Fitting a nanobody to a mixed surface on a sperm-associated antigen 7 homolog

A surface that mixes oily and charged side chains poses an awkward problem. A binder has to cover the nonpolar patches without stranding the neighbouring charges away from water. This site, on the sperm-associated antigen 7 homolog from Eumalacostraca, set phenylalanines and leucines among acids and arginines, across helices, a strand and loops.

Target sequence, possibly one domain of the protein: MDLLDSIMSKMAKPPSIDDKQKKLMREQQKVLDEARSKEREELSKFRRQMEQRVHSFILDDRLEKLRLEPMEQVARSVVRDVADVAGLTTYTFGVEGEDRYVMLFKKDYPLDERELHAYRNGLEWDPAQAQRLTAQLAEAQR

Starting nanobody, 114 residues: QVQLQESGGGLVQAGGSLRLSCAASGSVTSDNTMGWYRQAPGKQREFVAISLIPFKSYAGSVKGRFTISRDNAKNTVYLQMNSLEPEDTAVYYCNVWVGPYTYWGQGTQVTVSA

The two are predicted to dock like this:
């Protein structure tokens, strides 16, 4: 009776797919590791660029606030950390997945709740218009 | 001084494609972020796309249809717009960030007919 031998012979087939699968998995992991290393390098470069932009902002005494371009969450986290280290105030505005961005303010900037409300509603802020409206309301109440 | 010149706008039928170009001159380098915004009549200017090394970002309404790219040798940014819809009708503006400053082009009209 050679049925068991026939079964064992089929079981003793050439080296399994496991060796090919293990090699493929190692190659896939190597590709992933290289991609992660490149990503870390790119984020470090982005941080250095942002530090330079923030530094230029701080040195320009004519500027009190800076609206940065829309960014993904990872980029915004780097921006906030750079700004925190530099002693700036940060706020986030816009809509996630659309135009979410960080705005920087110098520490001594007198933040106005009307200004923050405007940005939260996607509007620009005009302090000259706000001052004129306040004066018009005061004049009308006299 | 920074100068930006947009081109490539025009009239196109819904479902069509256009490619916008923005050539930068003056003190702009390949390290400066460039982007595209648009303004439809009676609306505020809105974000479209940004090339922010190493990132590219898109407004949700254009993701998958629009692609930003850059040719550093020509100091030019492009916006490839596919599957255009009437809602994409606007003046498209190129911009660049140089340190804490933002500079804008004059705009190019894109009109998408139904």
């Amino acid at each position: 009776m050679d049925l068991l031998d026939s079964i064992m012979s089929k079981m003793a087939k050439p080296p399994s797919i496991d060796d090919k699968q293990k090699k493929l998995m190692r190659e896939q992991q190597k590709v992933l590791d290289e991609a992660r290393s490149k990503e870390r390098e790119e984020l470090s470069k982005f941080r250095r660029q942002m530090e330079q932009r923030v530094h230029s902002f701080i040195l320009d005494d004519r500027l009190e606030k800076l609206r940065l371009e829309p960014m993904e969450q990872v980029a915004r986290s780097v921006v906030r950390d750079v700004a925190d280290v530099a002693g700036l105030t940060t706020y986030t505005f816009g809509v996630e997945g659309e135009d979410r961005y960080v705005m920087l303010f110098k520490k001594d900037y007198p933040l106005d709740e009307r200004e923050l409300h405007a940005y939260r509603n996607g509007l620009e802020w005009d302090p000259a218009q706000a001052q004129r409206l306040t004066a018009q309301l005061a004049e009308a109440q006299r | 001084q920074v100068q930006l010149q947009e081109s490539g706008g025009g009239l196109v039928q819904a479902g069509g494609s256009l490619r916008l170009s923005c050539a930068a001159s003056g003190s702009v380098t390949s390290d400066n972020t460039m982007g595209w915004y648009r303004q439809a009549p009676g609306k505020q200017r809105e974000f479209v796309a940004i090339s922010l090394i190493p990132f590219k970002s898109y407004a949700g309404s254009v993701k998958g249809r629009f692609t930003i790219s850059r040719d550093n040798a020509k100091n030019t940014v492009y916006l490839q717009m596919n599957s255009l819809e009437p809602e994409d009708t606007a003046v498209y503006y190129c911009n660049v960030w140089v340190g804490p400053y933002t500079y804008w082009g004059q705009g190019t009209q894109v009109t998408v007919s139904a």

Residues are numbered sequentially along each chain, without an antibody numbering scheme. All structures, gains, losses and ties described here were computed rather than measured. Each trial changed the best design so far, called the parent, and was compared with it.

1. The first change was G99->L in the binder's CDR3, where the glycine backbone had hydrogen-bonded to target R53. Predicted affinity fell sharply, and the parent stayed. The variant could not be placed reliably on the target, so no contacts were available to explain the loss.

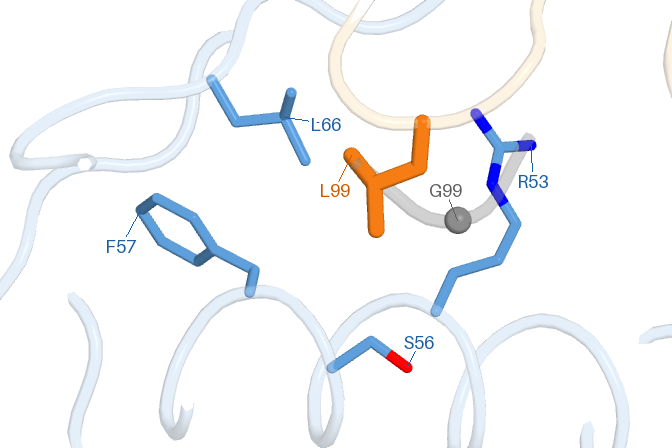
G99->L near target R53, S56, F57 and L66, with the old side chain gray, the new one orange and target residues blue. In every panel, a dashed line is a polar contact in that particular model; the text follows the consensus of the predictions, so the two can differ.

2. This trial combined P54->Y in CDR2 with W97->Y and P100->N in CDR3. P54 had touched target E42, W97 had lain against R53 and E69, and P100 had nestled among S56, F57, L63 and L66. The result was a large predicted loss, with no trustworthy binding pose. A polar asparagine may have suited that largely oily patch poorly, but any of the changes could have been responsible.

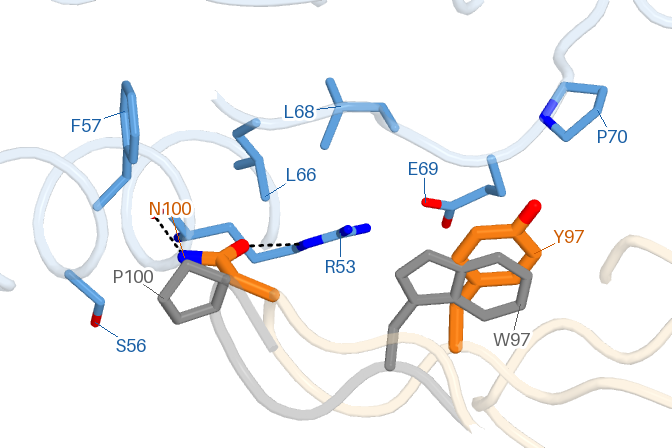
P100->N and W97->Y near target R53, F57, L66 and E69.

3. In CDR1, T33->D replaced a threonine that had packed against target E69 and hydrogen-bonded to it. The change was predicted to be strongly deleterious. No reliable complex emerged, but the chemistry suggested a cause: aspartate removed a hydrogen-bond donor and would have set a negative charge beside the target's own.

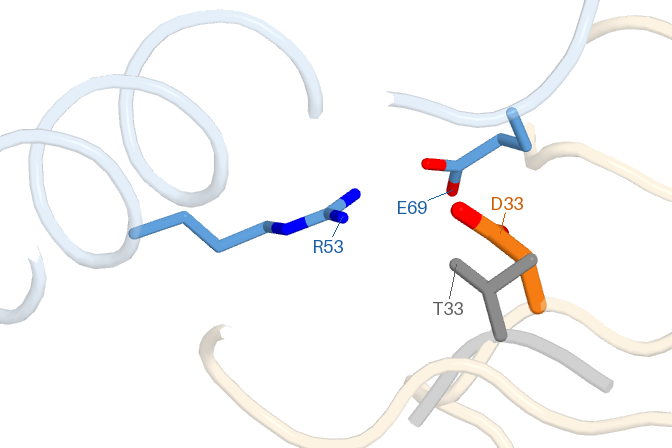
T33->D with target R53 and E69.

4. Next came F55->I and A59->L in CDR2, with Y101->K in CDR3. F55 had rested on target L43, F46 and A75, while A59 had only grazed G97 and E98. Y101 had hydrogen-bonded to target D60 and touched L63. Together they gave a steep predicted loss and an uncertain pose. Giving up both aromatic rings may have mattered, though neither change was isolated.

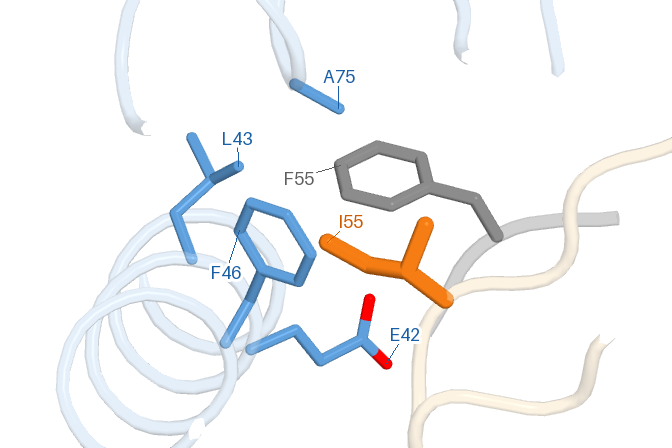
F55->I with target E42, L43, F46 and A75.

5. I50->K in CDR2 was paired with W97->N. The isoleucine had packed against target E69 and P70, and the tryptophan against R53 and E69. Predicted affinity dropped heavily, and the model found no convincing placement. Lysine near a glutamate can look attractive, but the pair probably sacrificed nonpolar surface that a possible salt bridge could not replace.

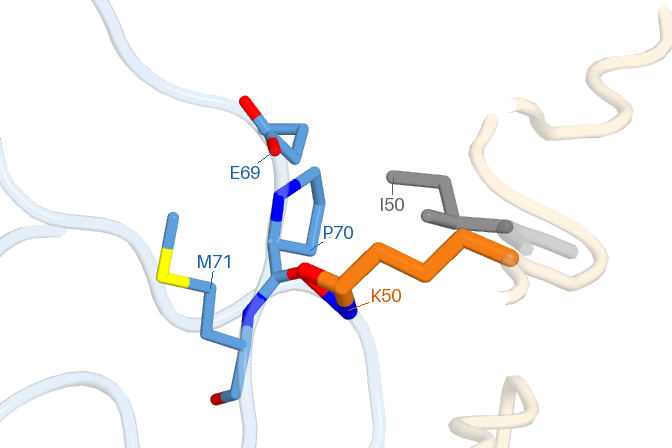
I50->K with target E69, P70 and M71.

6. F55->L, on its own, altered the binder residue that covered target L43, F46 and A75. This was a predicted loss, and the starting design remained the parent. Leucine lost those contacts and merely brushed target E42. Being hydrophobic was apparently not enough here, since the patch seemed to need the reach and broad face of a ring.

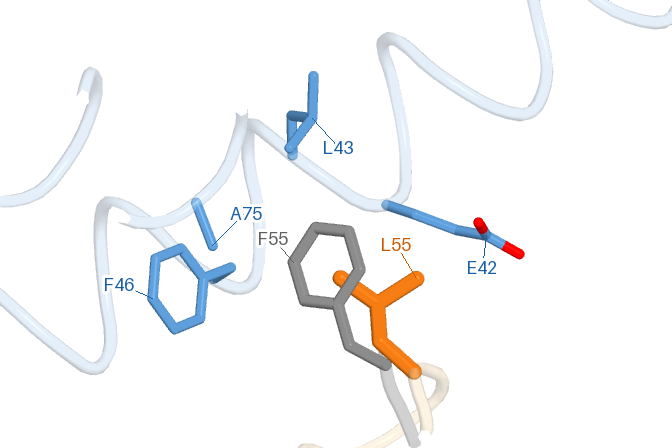
F55->L with target E42, L43, F46 and A75.

7. Leucine went into two binder positions, P54->L and W97->L, whose original residues had met target E42 and the R53/E69 pair, respectively. The combination was predicted to be highly deleterious and yielded no dependable pose. Every replacement of W97 had now accompanied a large loss, suggesting that its broad ring mattered, although it was never changed alone.

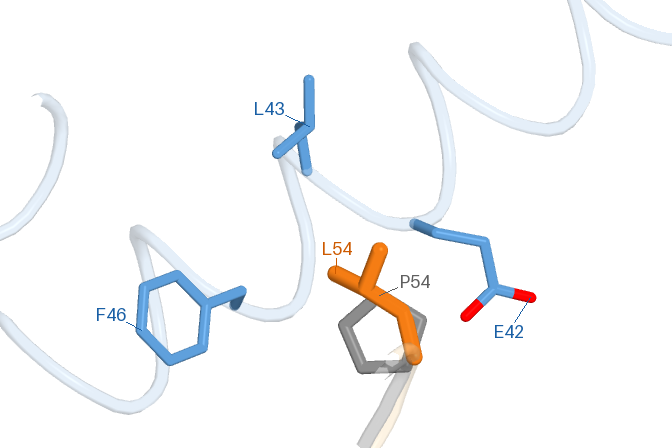
P54->L with target E42, L43 and F46.

8. This trial joined D31->L in CDR1, L52->F in CDR2 and P100->A. D31 had made only glancing contact with target Q49, L52 had packed on F46, E69 and M71, and P100 on S56, F57, L63 and L66. Predicted affinity fell. The L31 backbone hydrogen-bonded to target Q49, and F52 traded E69 for A75. A100 kept target S56 and F57 but no longer reached either leucine, so an underfilled patch was one plausible contributor.

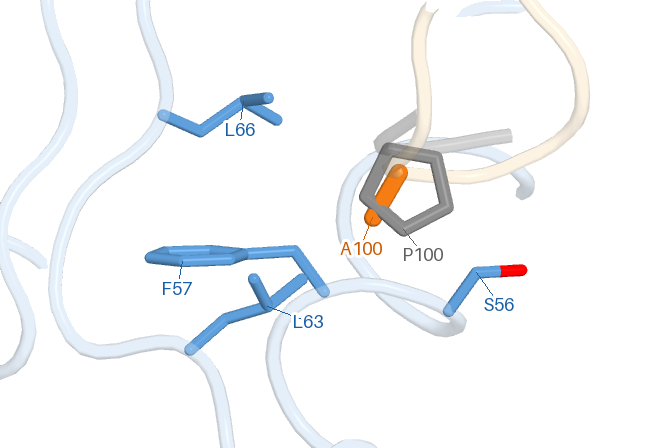
P100->A with target S56, F57, L63 and L66.

9. L52->I and P100->V revisited two of those positions: the leucine against target F46, E69 and M71, and the proline against S56, F57, L63 and L66. The pair brought a predicted gain and became the parent. V100 kept all of proline's partners, while I52 retained only target F46. Elsewhere, binder S57 gained a hydrogen bond to the target's E72 backbone, and binder Y101 lost its hold on D60 and L63. Valine may have filled the patch while freeing the loop from proline's constraint, but the contacts did not clearly explain the gain or credit either change.

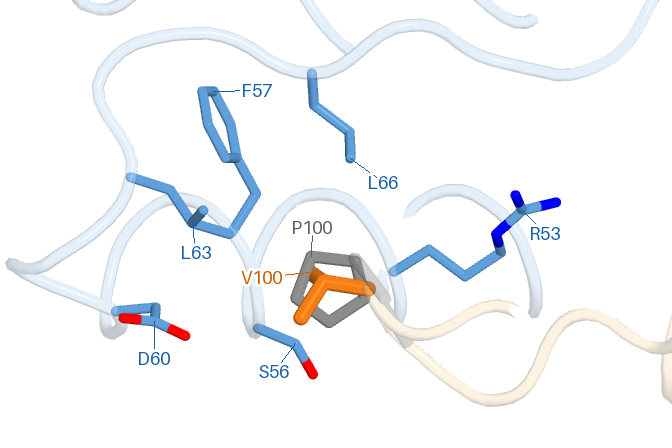
P100->V with target R53, S56, F57, D60, L63 and L66.

10. T33->L, I50->M and A59->G were tried together. T33 had hydrogen-bonded to target E69, I50 had packed against E69 and P70, and A59 had skimmed G97 and E98. A large predicted loss followed, with no credible pose. Leucine could not supply threonine's side-chain hydrogen bond, a possible cause that could not be separated from the other changes.

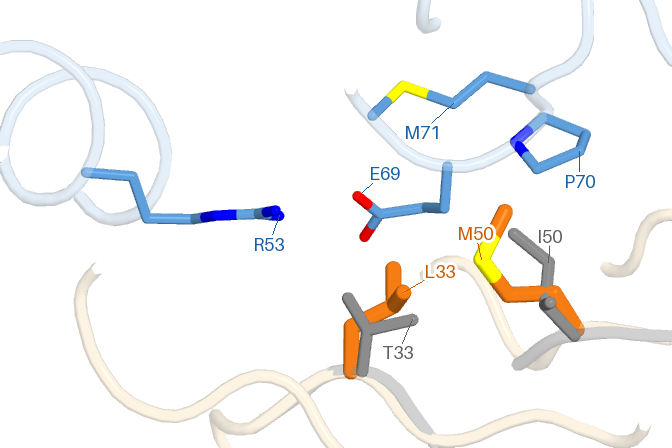
T33->L and I50->M, laid onto the parent's pose, with target R53, E69, P70 and M71.

11. G99->L returned, now in the parent carrying I52 and V100, where the glycine made only faint contact with target R53. Predicted affinity rose, and the change was carried forward. L99 packed along the target helix at Q52, R53 and S56, and its backbone hydrogen-bonded to R53. The same change had been strongly deleterious in the predictions for trial 1, so its value depended on context. Perhaps having valine rather than proline next door let the loop accommodate it, although position 52 also differed.

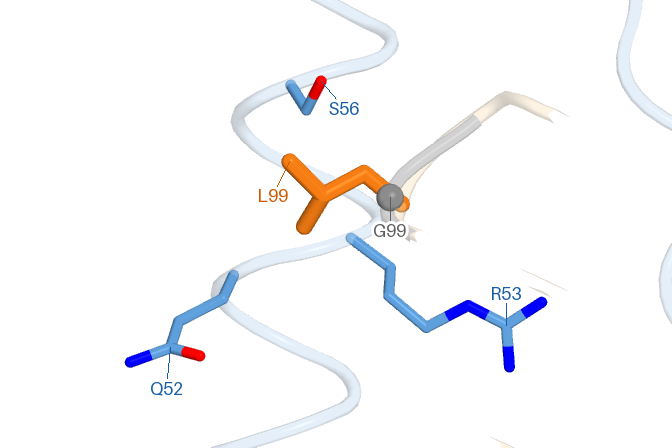
G99->L with target Q52, R53 and S56.

12. T33->L was combined with F55->W and the CDR2 change S57->T. In the parent, T33 hydrogen-bonded to target E69, F55 covered L43, F46, V74 and A75, and binder S57 hydrogen-bonded to the E72 backbone. The set was predicted to be strongly deleterious. W55 kept the same partners, but L33 only packed on E69, and T57 only on M71 and E72. Other contacts shifted in both directions. Exchanging these hydrogen bonds for packing was a likely cost, though no single change could be blamed.

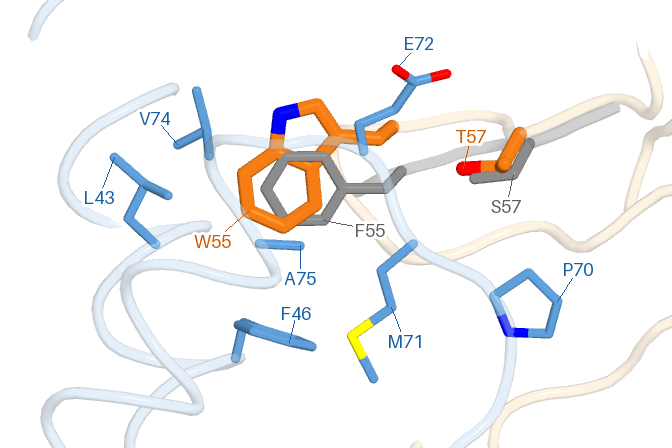
F55->W and S57->T with target L43, F46, M71, E72, V74 and A75.

13. N32->D altered a CDR1 residue that had no persistent contact with the target. The change was predicted to be neutral and was not kept. Aspartate made no lasting contact either, which probably explained why an acid was tolerated here but not at neighbouring position 33.

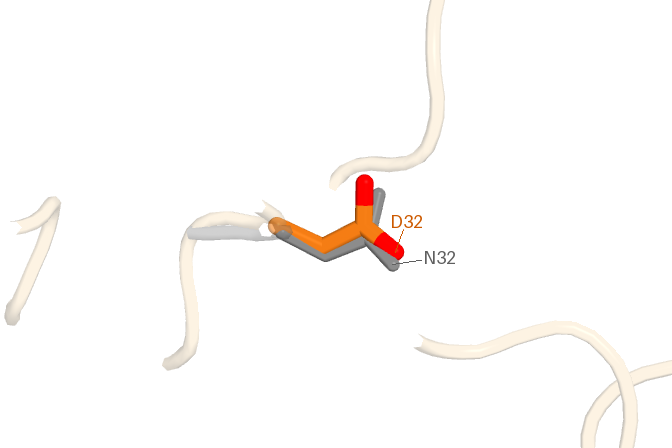
N32->D, with no target residue close enough to be drawn.

14. V28->T and T33->S in CDR1 came with T102->Q in CDR3. Of the old residues, only T33 had steadily engaged the target, hydrogen-bonding to E69 and packing against it. The trio was predicted to be beneficial and became the parent. S33 preserved both interactions, while T28 and Q102 still had no steady partner. Binder W97 gained target L66, V100 gained R53, and Y101 switched its hydrogen bond from R62 to D60. Binder D31 lost a salt bridge to target K45, and I50 lost P70. A small resettling of the interface may have helped, but the credit could not be assigned.

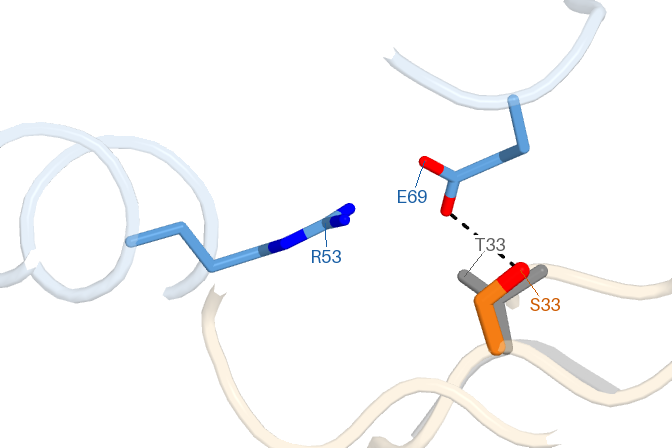
T33->S with target R53 and E69.

15. N32->D was paired with I53->G in CDR2. Both old residues had lightly touched target Q49, and I53 had also grazed F46. Predicted affinity was essentially unchanged, so the parent stayed. D32 still brushed Q49, and G53 had no steady contact. Binder D31 regained its salt bridge to target K45, and W97 packed on R53. Both changed positions seemed peripheral, and the added contacts brought no evident benefit.

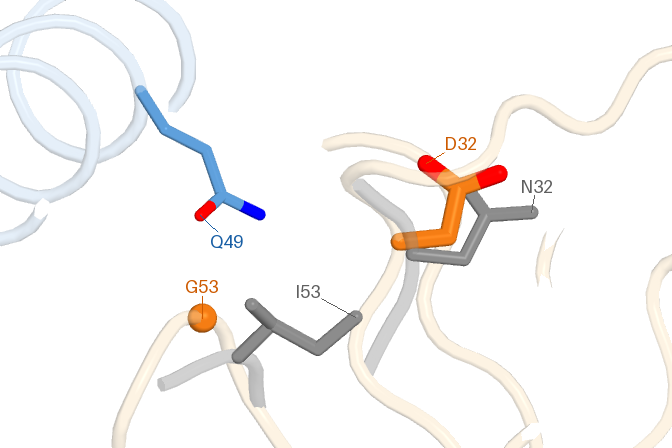
I53->G and N32->D with target Q49.

The best design came from trial 14 and carried V28->T, T33->S, L52->I, G99->L, P100->V and T102->Q. It showed a large predicted gain over the start, with a confidently modelled interface.

Final sequence: QVQLQESGGGLVQAGGSLRLSCAASGSTTSDNSMGWYRQAPGKQREFVAISIIPFKSYAGSVKGRFTISRDNAKNTVYLQMNSLEPEDTAVYYCNVWVLVYQYWGQGTQVTVSA

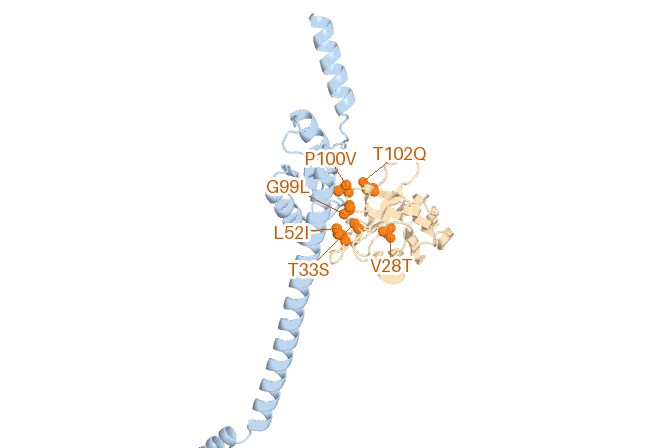
The final complex, with the target pale blue, the binder pale orange and side chains that differ from the start as orange spheres.

For this target, the predictions favored covering two nonpolar patches. One, formed by target L43, F46, V74 and A75, suited phenylalanine at binder position 55, with I52 and P54 also meeting F46. The other, around target F57, L63 and L66, suited a compact hydrophobic residue such as valine at binder position 100. With I52 and V100 in place, leucine at 99 was favored against the helix bearing target R53.

Around target E69, the predictions favored a small hydroxyl side chain at binder position 33, flanked by I50 and W97. Binder F47 covered target P70, E98 and D99. Hydrogen bonds from binder S57 to the target's E72 backbone and from Y101 to D60 added polar anchors, as did binder G60 and K63 at the target's G97–E98 loop.

The clearest things to avoid, by these predictions, were an acid at binder position 33 and leucine in place of the ring at 55. Leucine at 33, replacements of I50 or W97, and alanine or asparagine at 100 also accompanied predicted losses, but only in combination with other changes.